# Editing an antibody against a YwqK family antitoxin

The target is a bacterial YwqK family antitoxin, or possibly one domain of it.

Target sequence: MRYTFLMAISLLGAGCSHNDLSEEFNEESSEFVSLNQLQNRGIDGYYVLETDSPYNGEVIDYYENNQIKYRVQIESGFKEGLWISWHQNGQKKNEGNYSNGAKDGLWSHWYKNGNKSNERNWNKGKPHGSVIEWYGNGQRYLEQNFKNGKYDGVFIRWHENGQMMSKVKYQNDQIVEGSENYWNSKGESVDSAAKAIF

Starting antibody, numbered sequentially along each chain: VH: QVQLQQSGPEVVKPGASVKMSCKASGYAFSDDDMHWVRQKPGQGLDWIGYIDFDLGKADYDEKFKGKATLTSDTSTSTAYMELSSLRSEDTAVYYCARRGSFFYFGWLFEYWGQGTLVTVSS VL: DIVMTQSPDSLAVSLGERVTMNCKSSQSLYDSKNKVNLLAWYQQKPGQSPKLLIYWASRRASGVPDRFSGSGSGTDFTLTISSVQAEDVAVYYCQQVYKGVTFGGGTKLEIK

The two are predicted to dock like this:
């Protein structure tokens, strides 16, 4: 297993190497620690073992072929700011922001071929706004809409050939009466979700 | 609707290992941690540990270090637990559980899998 | 490590009776940062997974009937069922989340 190495953010000038970081810095930089020297304590997030101190620094991990796997900052024990991850072939895998350990704003995800696989909108860890997912061929698969973690708006599914499979409206997690519409893969209206799968 | 679907029951002999799965489904949930809890027959609940889906980092209660190994596959929203060197006293139901996204702190388990029964007998 | 002790181990009561059960921690569960006690209560009916009932010592989880209430602070906590119903037959567990996770040993509730 490849160890993920952790580094605090530092105010380095040009020319400093990673080897120099752990010895020259104070609170804005820290000693290099391995990922296994952190413990998640739940309420207070990640702590550096034996120091009883919340972790501040970057987390970076790599595949066996040295391709970067992901990177994110941890501030006062919690993920903060930009998350980026990559597939083993170097293509971007997902990207979004954390705020105090919770997903916030737009999160985008891609297949290995570079096509988008989904987009999700978050408000401090709750779904908020749209969620869109695609088949690997680029055709839309799913659209959901949320307001603070509850379904609110249209819920649409598509067949892989691009034909709409279902459309349902929600308000505050409840289906709006009379809003359910279903179609089979030939585009024919049907009266249930089960018949639409065909 | 959020569901945690666990793999089926296992019957094994002492000394064997088992690997079980817990698949999270539901269109509203973020990648959160996955926790594991043991319940021996007629007994209470023991927290085993958790895995952070994004970092791939697991942390364990001390008594399960070396016994349990937690892993994950974020592309399928599936967590795995492997139990090694099984003995008859490891016979139990093993649950996966999730905090859910409503709370930003505290490991309150709002969602639970149905449990995987592991029976270790000769 | 935080030790969680529940009492009594079991109770048998008549329908409609008021029931209390206790949970004690070996150290305070009060979190001054969030100003809450980091304690939860779970209900586990026969053959089912645990279900969250009470969080932060006193707040009911979604869908939990009004007859369930939690109280206490620091090291001493109480779960109360104001009028026991037949469907309340279960084992009740407290849980601390102040440092890691520890469950109490449980209190089994039965109907006479």
């Amino acid at each position: 297993m490849r160890y993920t190495f952790l580094m605090a953010i530092s105010l380095l000038g040009a020319g400093c190497s990673h080897n120099d970081l752990s010895e020259e810095f104070n609170e804005e930089s820290s000693e290099f620690v391995s990922l296994n020297q952190l413990q998640n304590r739940g309420i207070d997030g990640y702590y550096v073992l034996e120091t009883d101190s919340p972790y501040n620094g970057e987390v970076i991990d790599y595949y066996e072929n040295n391709q970067i796997k992901y990177r994110v900052q941890i501030e006062s024990g919690f993920k903060e700011g930009l998350w980026i991850s990559w597939h083993q072939n170097g293509q971007k895998k997902n990207e979004g922001n954390y705020s105090n350990g919770a997903k916030d704003g737009l999160w985008s995800h891609w297949y290995k071929n570079g096509n988008k696989s989904n987009e999700r909108n978050w408000n401090k860890g709750k779904p908020h706004g749209s969620v869109i997912e695609w088949y690997g061929n680029g055709q839309r698969y799913l659209e959901q809409n949320f307001k603070n973690g509850k379904y609110d708006g249209v819920f649409i599914r598509w067949h892989e050939n691009g034909q709409m499979m279902s459309k349902v409206k929600y308000q505050n997690d409840q289906i709006v009466e009379g809003s359910e519409n279903y179609w089979n893969s030939k585009g024919e209206s049907v009266d249930s979700a089960a018949k639409a799968i065909f | 609707q959020v569901q945690l679907q666990q793999s089926g029951p296992e019957v094994v002999k002492p000394g064997a290992s088992v690997k079980m799965s817990c698949k999270a489904s539901g269109y509203a949930f973020s990648d959160d941690d996955m926790h594991w809890v043991r319940q021996k027959p007629g007994q209470g609940l023991d927290w085993i540990g958790y895995i952070d889906f994004d970092l791939g980092k697991a942390d364990y209660d001390e008594k399960f270090k070396g016994k349990a190994t937690l892993t994950s596959d974020t592309s399928t929203s599936t967590a795995y637990m492997e139990l090694s060197s099984l003995r008859s006293e490891d016979t139990a139901v093993y649950y996966c559980a999730r905090r859910g996204s409503f709370f930003y702190f505290g490991w309150l388990f709002e969602y639970w899998g149905q449990g995987t029964l592991v029976t270790v007998s000769s | 490590d935080i030790v969680m002790t529940q009492s009594p181990d079991s109770l048998a009561v008549s329908l409609g009776e008021r029931v209390t059960m206790n949970c004690k921690s070996s150290q305070s569960l009060y979190d001054s940062k969030n100003k809450v006690n980091l304690l939860a209560w779970y209900q586990q009916k026969p053959g089912q997974s645990p279900k969250l009932l009470i969080y932060w010592a006193s707040r009911r989880a979604s869908g939990v009937p009004d007859r369930f209430s939690g109280s206490g602070s620091g090291t001493d906590f109480t779960l109360t069922i104001s009028s026991v119903q037949a469907e309340d037959v279960a084992v009740y567990y407290c849980q601390q989340v102040y440092k890691g996770v520890t469950f109490g040993g449980g209190t089994k509730l039965e109907i006479k």

Every structure and binding outcome here is computed, not measured.

## Step 1

Would ordering VH Asp52Asn with Phe105Tyr give me a better predicted binder?

Result: No, a far worse one.

VH Asp52 forms a salt bridge with target Lys79 and hydrogen-bonds to Tyr46, while VH Phe105 rests against target Ile43. The variant has no reliable pose. Removing the charge or adding a hydroxyl beside a hydrophobic residue could each be responsible.

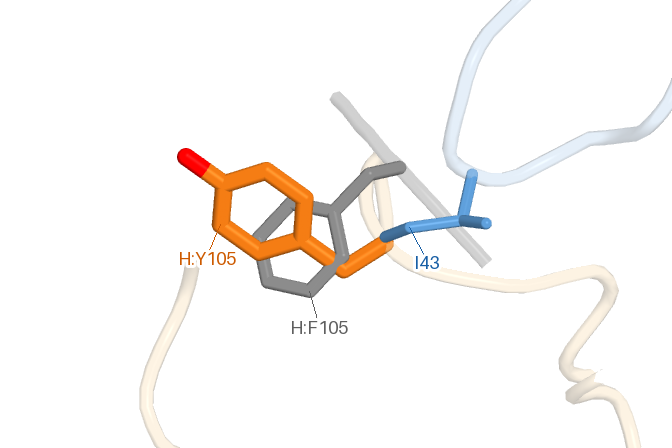
VH Phe105Tyr overlaid on the earlier pose near target Ile43, with the old side chain gray, the new one orange and target residues blue. Dashes in these pictures mark polar contacts in a single prediction; some don't hold up in repeat predictions, and the text doesn't count them.

## Step 2

Before I order VH Asp54Gln with Ser101Tyr, are they predicted to hurt binding?

Result: Yes, badly.

VH Asp54 pairs with target Lys79, lies against Trp83 and hydrogen-bonds to Tyr98. VH Ser101 bonds to the backbone of target Gly125. Both replacements are larger and may not fit, but no dependable pose emerges to check.

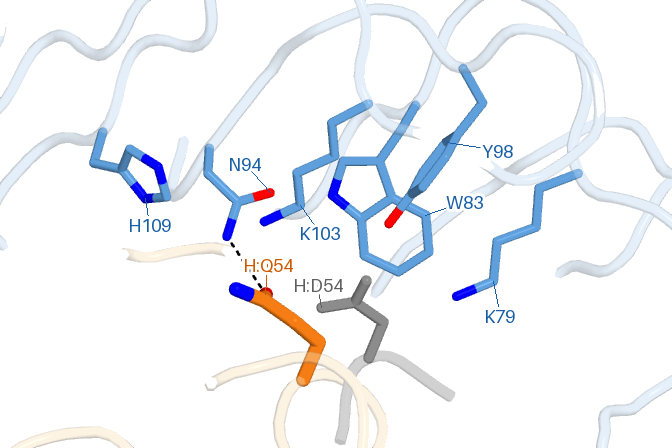
VH Asp54Gln near target Lys79, Trp83 and Tyr98.

## Step 3

Is predicted binding lower or higher after VH Asp31His with Asp54Asn?

Result: Higher, and this design becomes the incumbent.

VH residue 31 trades a salt bridge with target Lys103 for packing on Ala102. VH Asn54 gives up the bridge to target Lys79 but keeps Trp83 and Tyr98, so shape and hydrogen bonding may matter more than charge there.

VH Ser30 gains hydrogen bonds to the backbone of target Lys103 and Gly125, and VH Tyr27 reaches target Pro127. These gains may outweigh the lost bridges and VH Tyr50's lost bonds to target Asn40 and Tyr46.

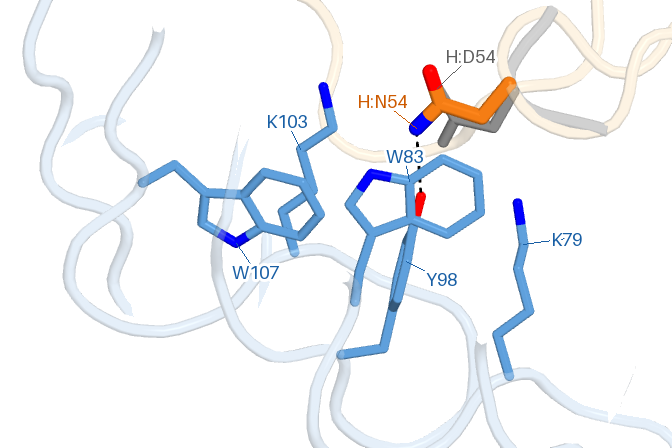
VH Asp54Asn near target Lys79, Trp83 and Tyr98.

## Step 4

How would you characterise the predicted effect of VH Asp32Tyr with Ser101Asp?

Result: Strongly unfavourable.

In the incumbent, VH Asp32 forms a salt bridge with target Lys79 and hydrogen-bonds to Tyr98. Tyrosine cannot supply that charge, and VH Asp101 might disturb serine's bond to target Gly125. Without a trustworthy pose, both remain guesses.

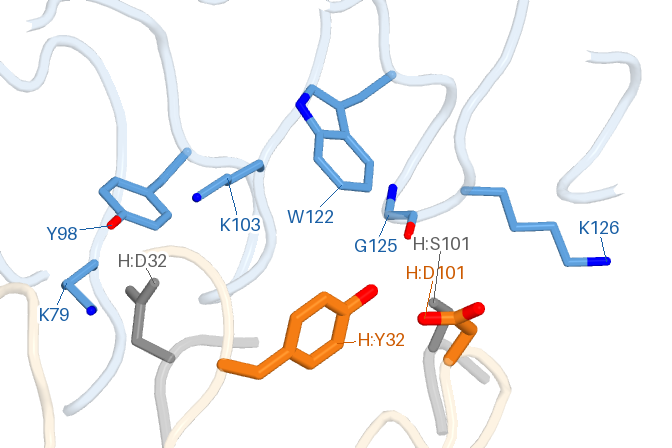
VH Asp32Tyr and Ser101Asp overlaid on the earlier pose near target Lys79, Tyr98 and Gly125.

## Step 5

Could VH His31Asp with Tyr104Leu cost the binder some of its modelled grip?

Result: Yes, the grip loosens.

VH His31 and Tyr104 both lean on target Ala102, and the tyrosine also bonds to the backbone of Lys124. Their replacements only graze the target, and leucine has no hydroxyl for that bond. VH Asp31 does not recover its old salt bridge, while VH Ser30's bonds and Asp32's bridge disappear, suggesting that CDR-H1 sits less well.

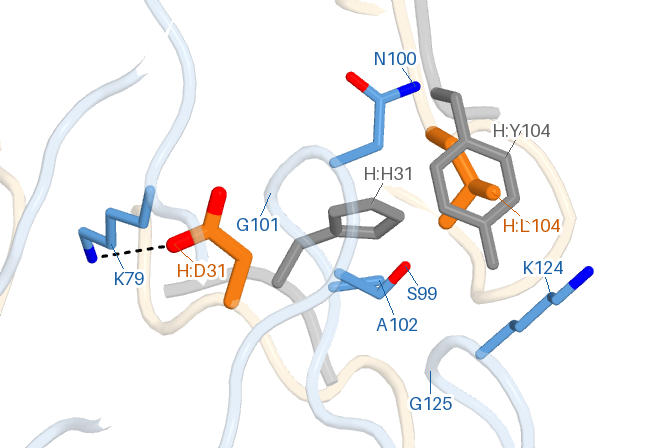
VH Tyr104Leu and His31Asp near target Lys79, Ala102 and Lys124.

## Step 6

Would VH His31Asp with Asp32Tyr give me a better predicted binder?

Result: No, a much worse one.

No credible pose is found. The edits alter the VH residues facing target Ala102 and Lys79. Each has already appeared in a losing pair, and an aspartate one position earlier apparently cannot stand in for VH Asp32.

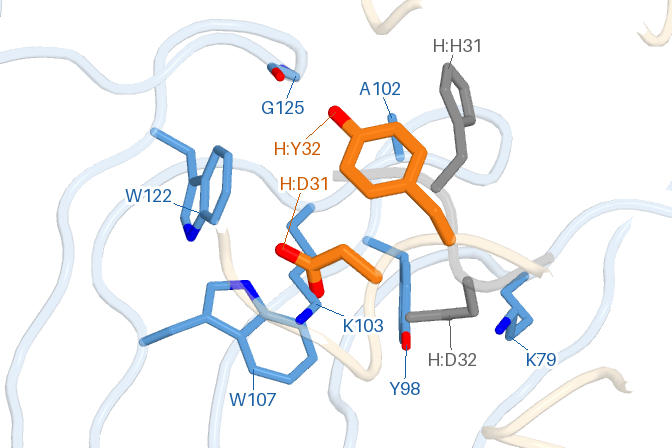
VH His31Asp and Asp32Tyr overlaid on the earlier pose near target Lys79, Tyr98 and Ala102.

## Step 7

Before VH Ala28Lys and Ser30Tyr go on the order sheet, are they expected to hurt binding?

Result: Yes, severely.

VH Ala28 nestles against target Arg120 and Trp122, whereas lysine finds no stable contact, perhaps repelled by the arginine. VH Tyr30 still touches target Trp122 but loses serine's bonds to Lys103 and Gly125. VH His31 also leaves target Ala102, so the bulky ring may push the loop away.

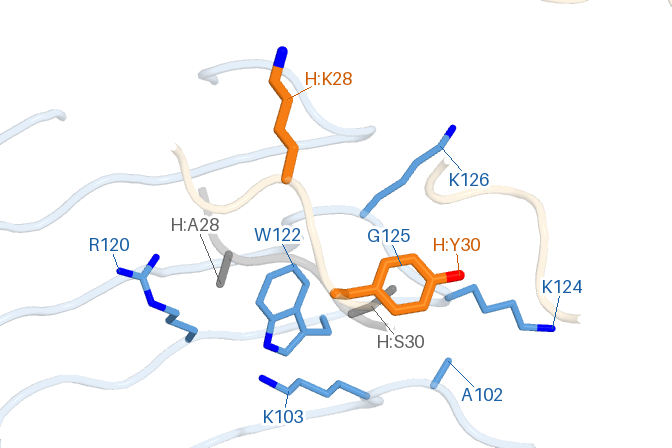
VH Ser30Tyr and Ala28Lys near target Lys103, Arg120, Trp122 and Gly125.

## Step 8

Is computed binding lower or higher after VH Asp32Trp with Tyr104Ser?

Result: Far lower.

The pose becomes uncertain. VH Trp32 cannot form the salt bridge to target Lys79, and VH Ser104 is probably too short to cover target Ala102 and reach Lys124. Every aromatic tried at VH position 32 has fared badly, though always alongside another edit.

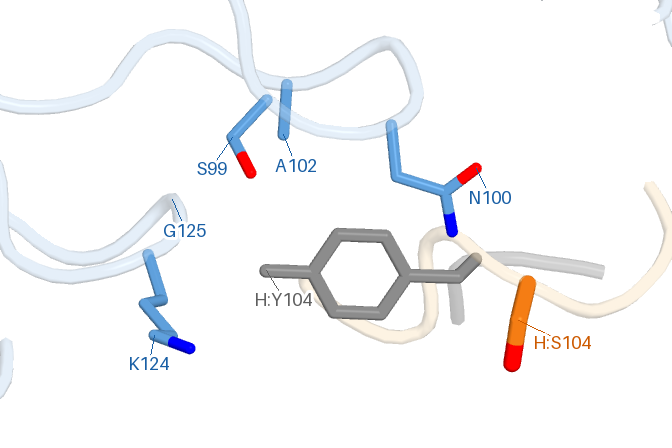
VH Tyr104Ser overlaid on the earlier pose near target Ala102 and Lys124.

## Step 9

What is the predicted effect of VH Ala28Lys with Asn54Gly?

Result: Very unfavourable.

VH Lys28 again brings positive charge to the position beside target Arg120. VH Gly54 removes the side chain that meets target Trp83 and Tyr98. Either could explain why the binder cannot be placed with confidence.

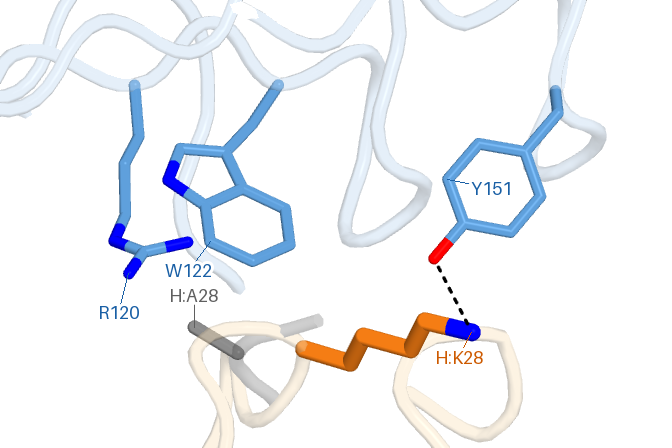
VH Ala28Lys near target Arg120 and Trp122.

## Step 10

Could VH Tyr50Trp with Leu55Tyr loosen the predicted grip?

Result: Yes, greatly.

VH Tyr50 lies against target Asn40 and bonds to its backbone. VH Leu55 sits among target Tyr46, Tyr70 and Trp83, an aromatic cluster well suited to a compact hydrophobic side chain. Larger rings may crowd both sites, though no reliable pose shows this.

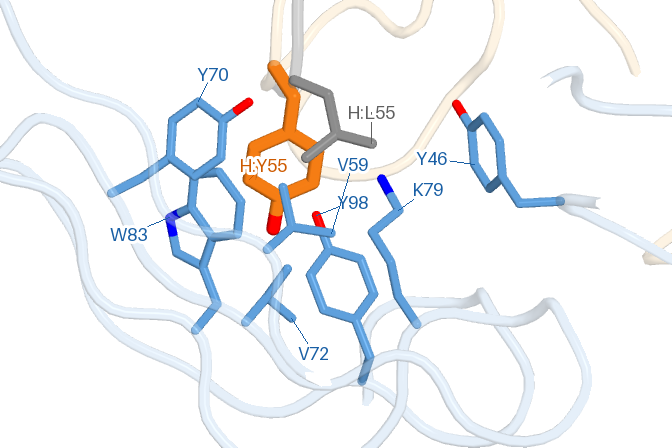
VH Leu55Tyr overlaid on the earlier pose near target Tyr46, Tyr70 and Trp83.

## Step 11

Would ordering VH Ala28Ser with Leu55Tyr improve predicted binding?

Result: No, it is far worse.

Again there is no convincing pose. VH Ala28Ser adds only a hydroxyl beside target Arg120 and Trp122. That makes VH Tyr55 in the aromatic cluster the likelier cause, though it is never tested alone.

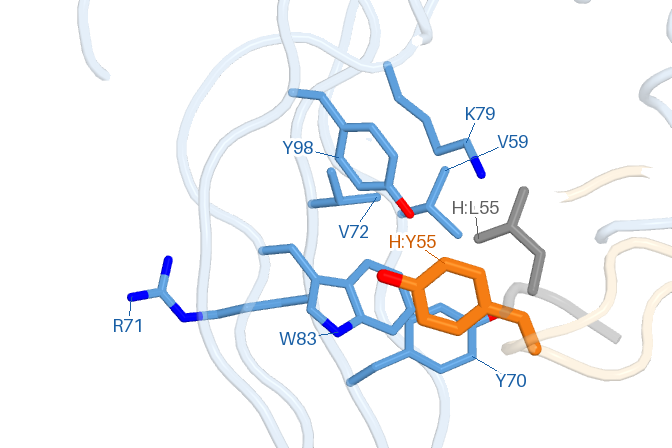
VH Leu55Tyr overlaid on the earlier pose near target Tyr70, Val72 and Trp83.

## Step 12

Before I order VH Asn54Tyr with Leu55Asn, do they hurt modelled binding?

Result: Yes, by a wide margin.

VH Tyr54 may be too large for asparagine's place by target Trp83 and Tyr98. VH Asn55 is about leucine's size but polar, probably a poor match for the surrounding rings. The pose is too uncertain to separate these explanations.

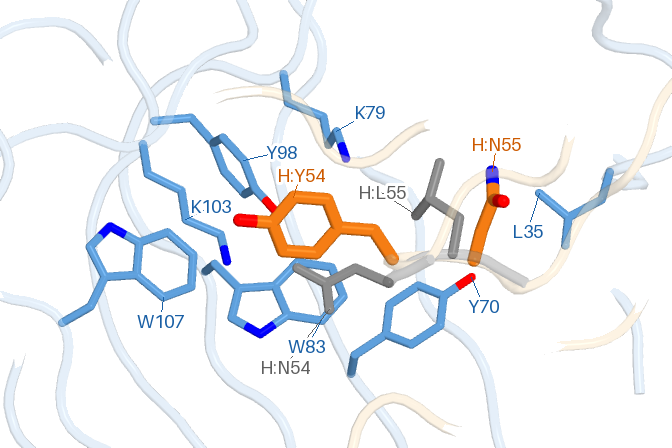
VH Leu55Asn and Asn54Tyr overlaid on the earlier pose near target Tyr70, Trp83 and Tyr98.

## Step 13

Is predicted binding lower or higher after VH Ala28Phe with Phe102Gly?

Result: Higher, and this design becomes the incumbent.

VH residue 28 exchanges packing on target Arg120 and Trp122 for light contact with Trp122, Pro127, Phe146 and Gly149, a largely hydrophobic patch. VH Gly102 only brushes target Lys126, where phenylalanine packed, and VL Asp31 loses contact with target Ile43. These contacts do not explain the gain, and neither edit can be credited alone.

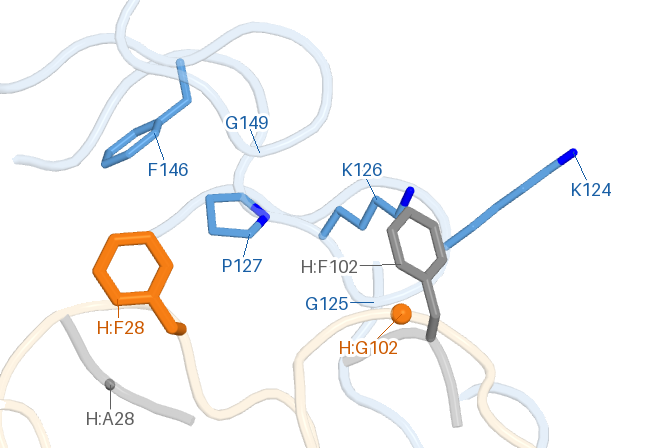
VH Ala28Phe and Phe102Gly, with the old binder overlaid on the new pose, near target Lys126, Pro127 and Phe146.

## Step 14

How would you characterise the predicted effect of VH Ser101Asp with VL Tyr98Arg?

Result: About neutral, so the incumbent stays.

VH residue 101 skims target Gly125, Lys126 and Pro127 before and after, now grazing Trp122 too. VL residue 98 stays marginal at target Ile43. VH Phe28 settles onto target Trp122 and Val131, while VH Tyr27 leaves Val131. This tolerance points toward VH Asp32Tyr as the problem in step 4, although the background differs.

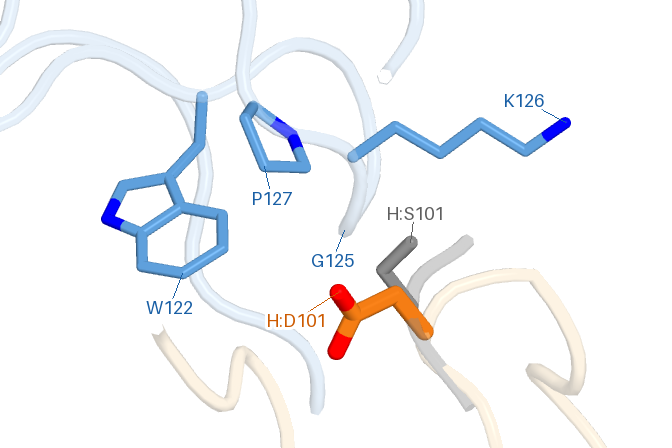
VH Ser101Asp near target Trp122, Gly125, Lys126 and Pro127.

## What the predictions favor

The best design comes from step 13 and carries VH Ala28Phe, Asp31His, Asp54Asn and Phe102Gly. It is predicted to bind far better than the start, with a confidently modelled interface.

Its sequence: VH: QVQLQQSGPEVVKPGASVKMSCKASGYFFSHDDMHWVRQKPGQGLDWIGYIDFNLGKADYDEKFKGKATLTSDTSTSTAYMELSSLRSEDTAVYYCARRGSGFYFGWLFEYWGQGTLVTVSS VL: DIVMTQSPDSLAVSLGERVTMNCKSSQSLYDSKNKVNLLAWYQQKPGQSPKLLIYWASRRASGVPDRFSGSGSGTDFTLTISSVQAEDVAVYYCQQVYKGVTFGGGTKLEIK

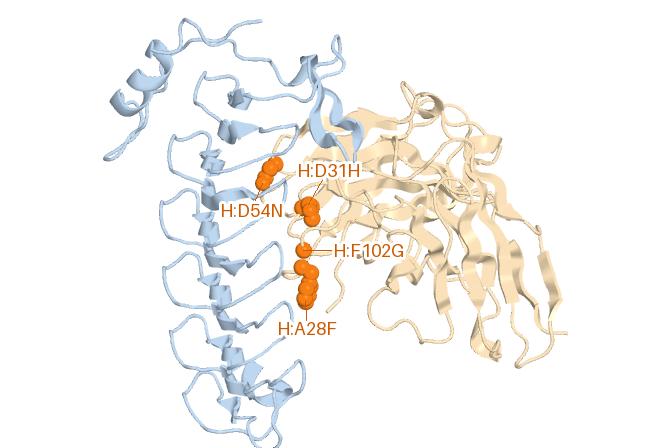
The whole final complex, with the target pale blue, the binder pale orange and side chains that differ from the start as orange spheres.

VH carries most of the interface. The predictions favor aspartates at VH 32 and 52 facing target Lys79, asparagine at VH 54 meeting target Trp83 and Tyr98, and leucine at VH 55 in the aromatic cluster.

In CDR-H1, they favor a small hydrogen-bonding serine at VH 30 against the target backbone, histidine at VH 31 on target Ala102, and tyrosine at VH 27 bonding to target Glu133. Phenylalanine is accommodated at VH 28, as is glycine at VH 102. VH Tyr50, Phe105 and Trp107, with VL Leu38, cover the target from Asn40 to Ile43.

Since all edits came in pairs, the cautions are inferences: avoid aromatics at VH 30, 32, 54 and 55, lysine at VH 28, a polar residue at VH 55, and shrinking VH Asn54 or Tyr104.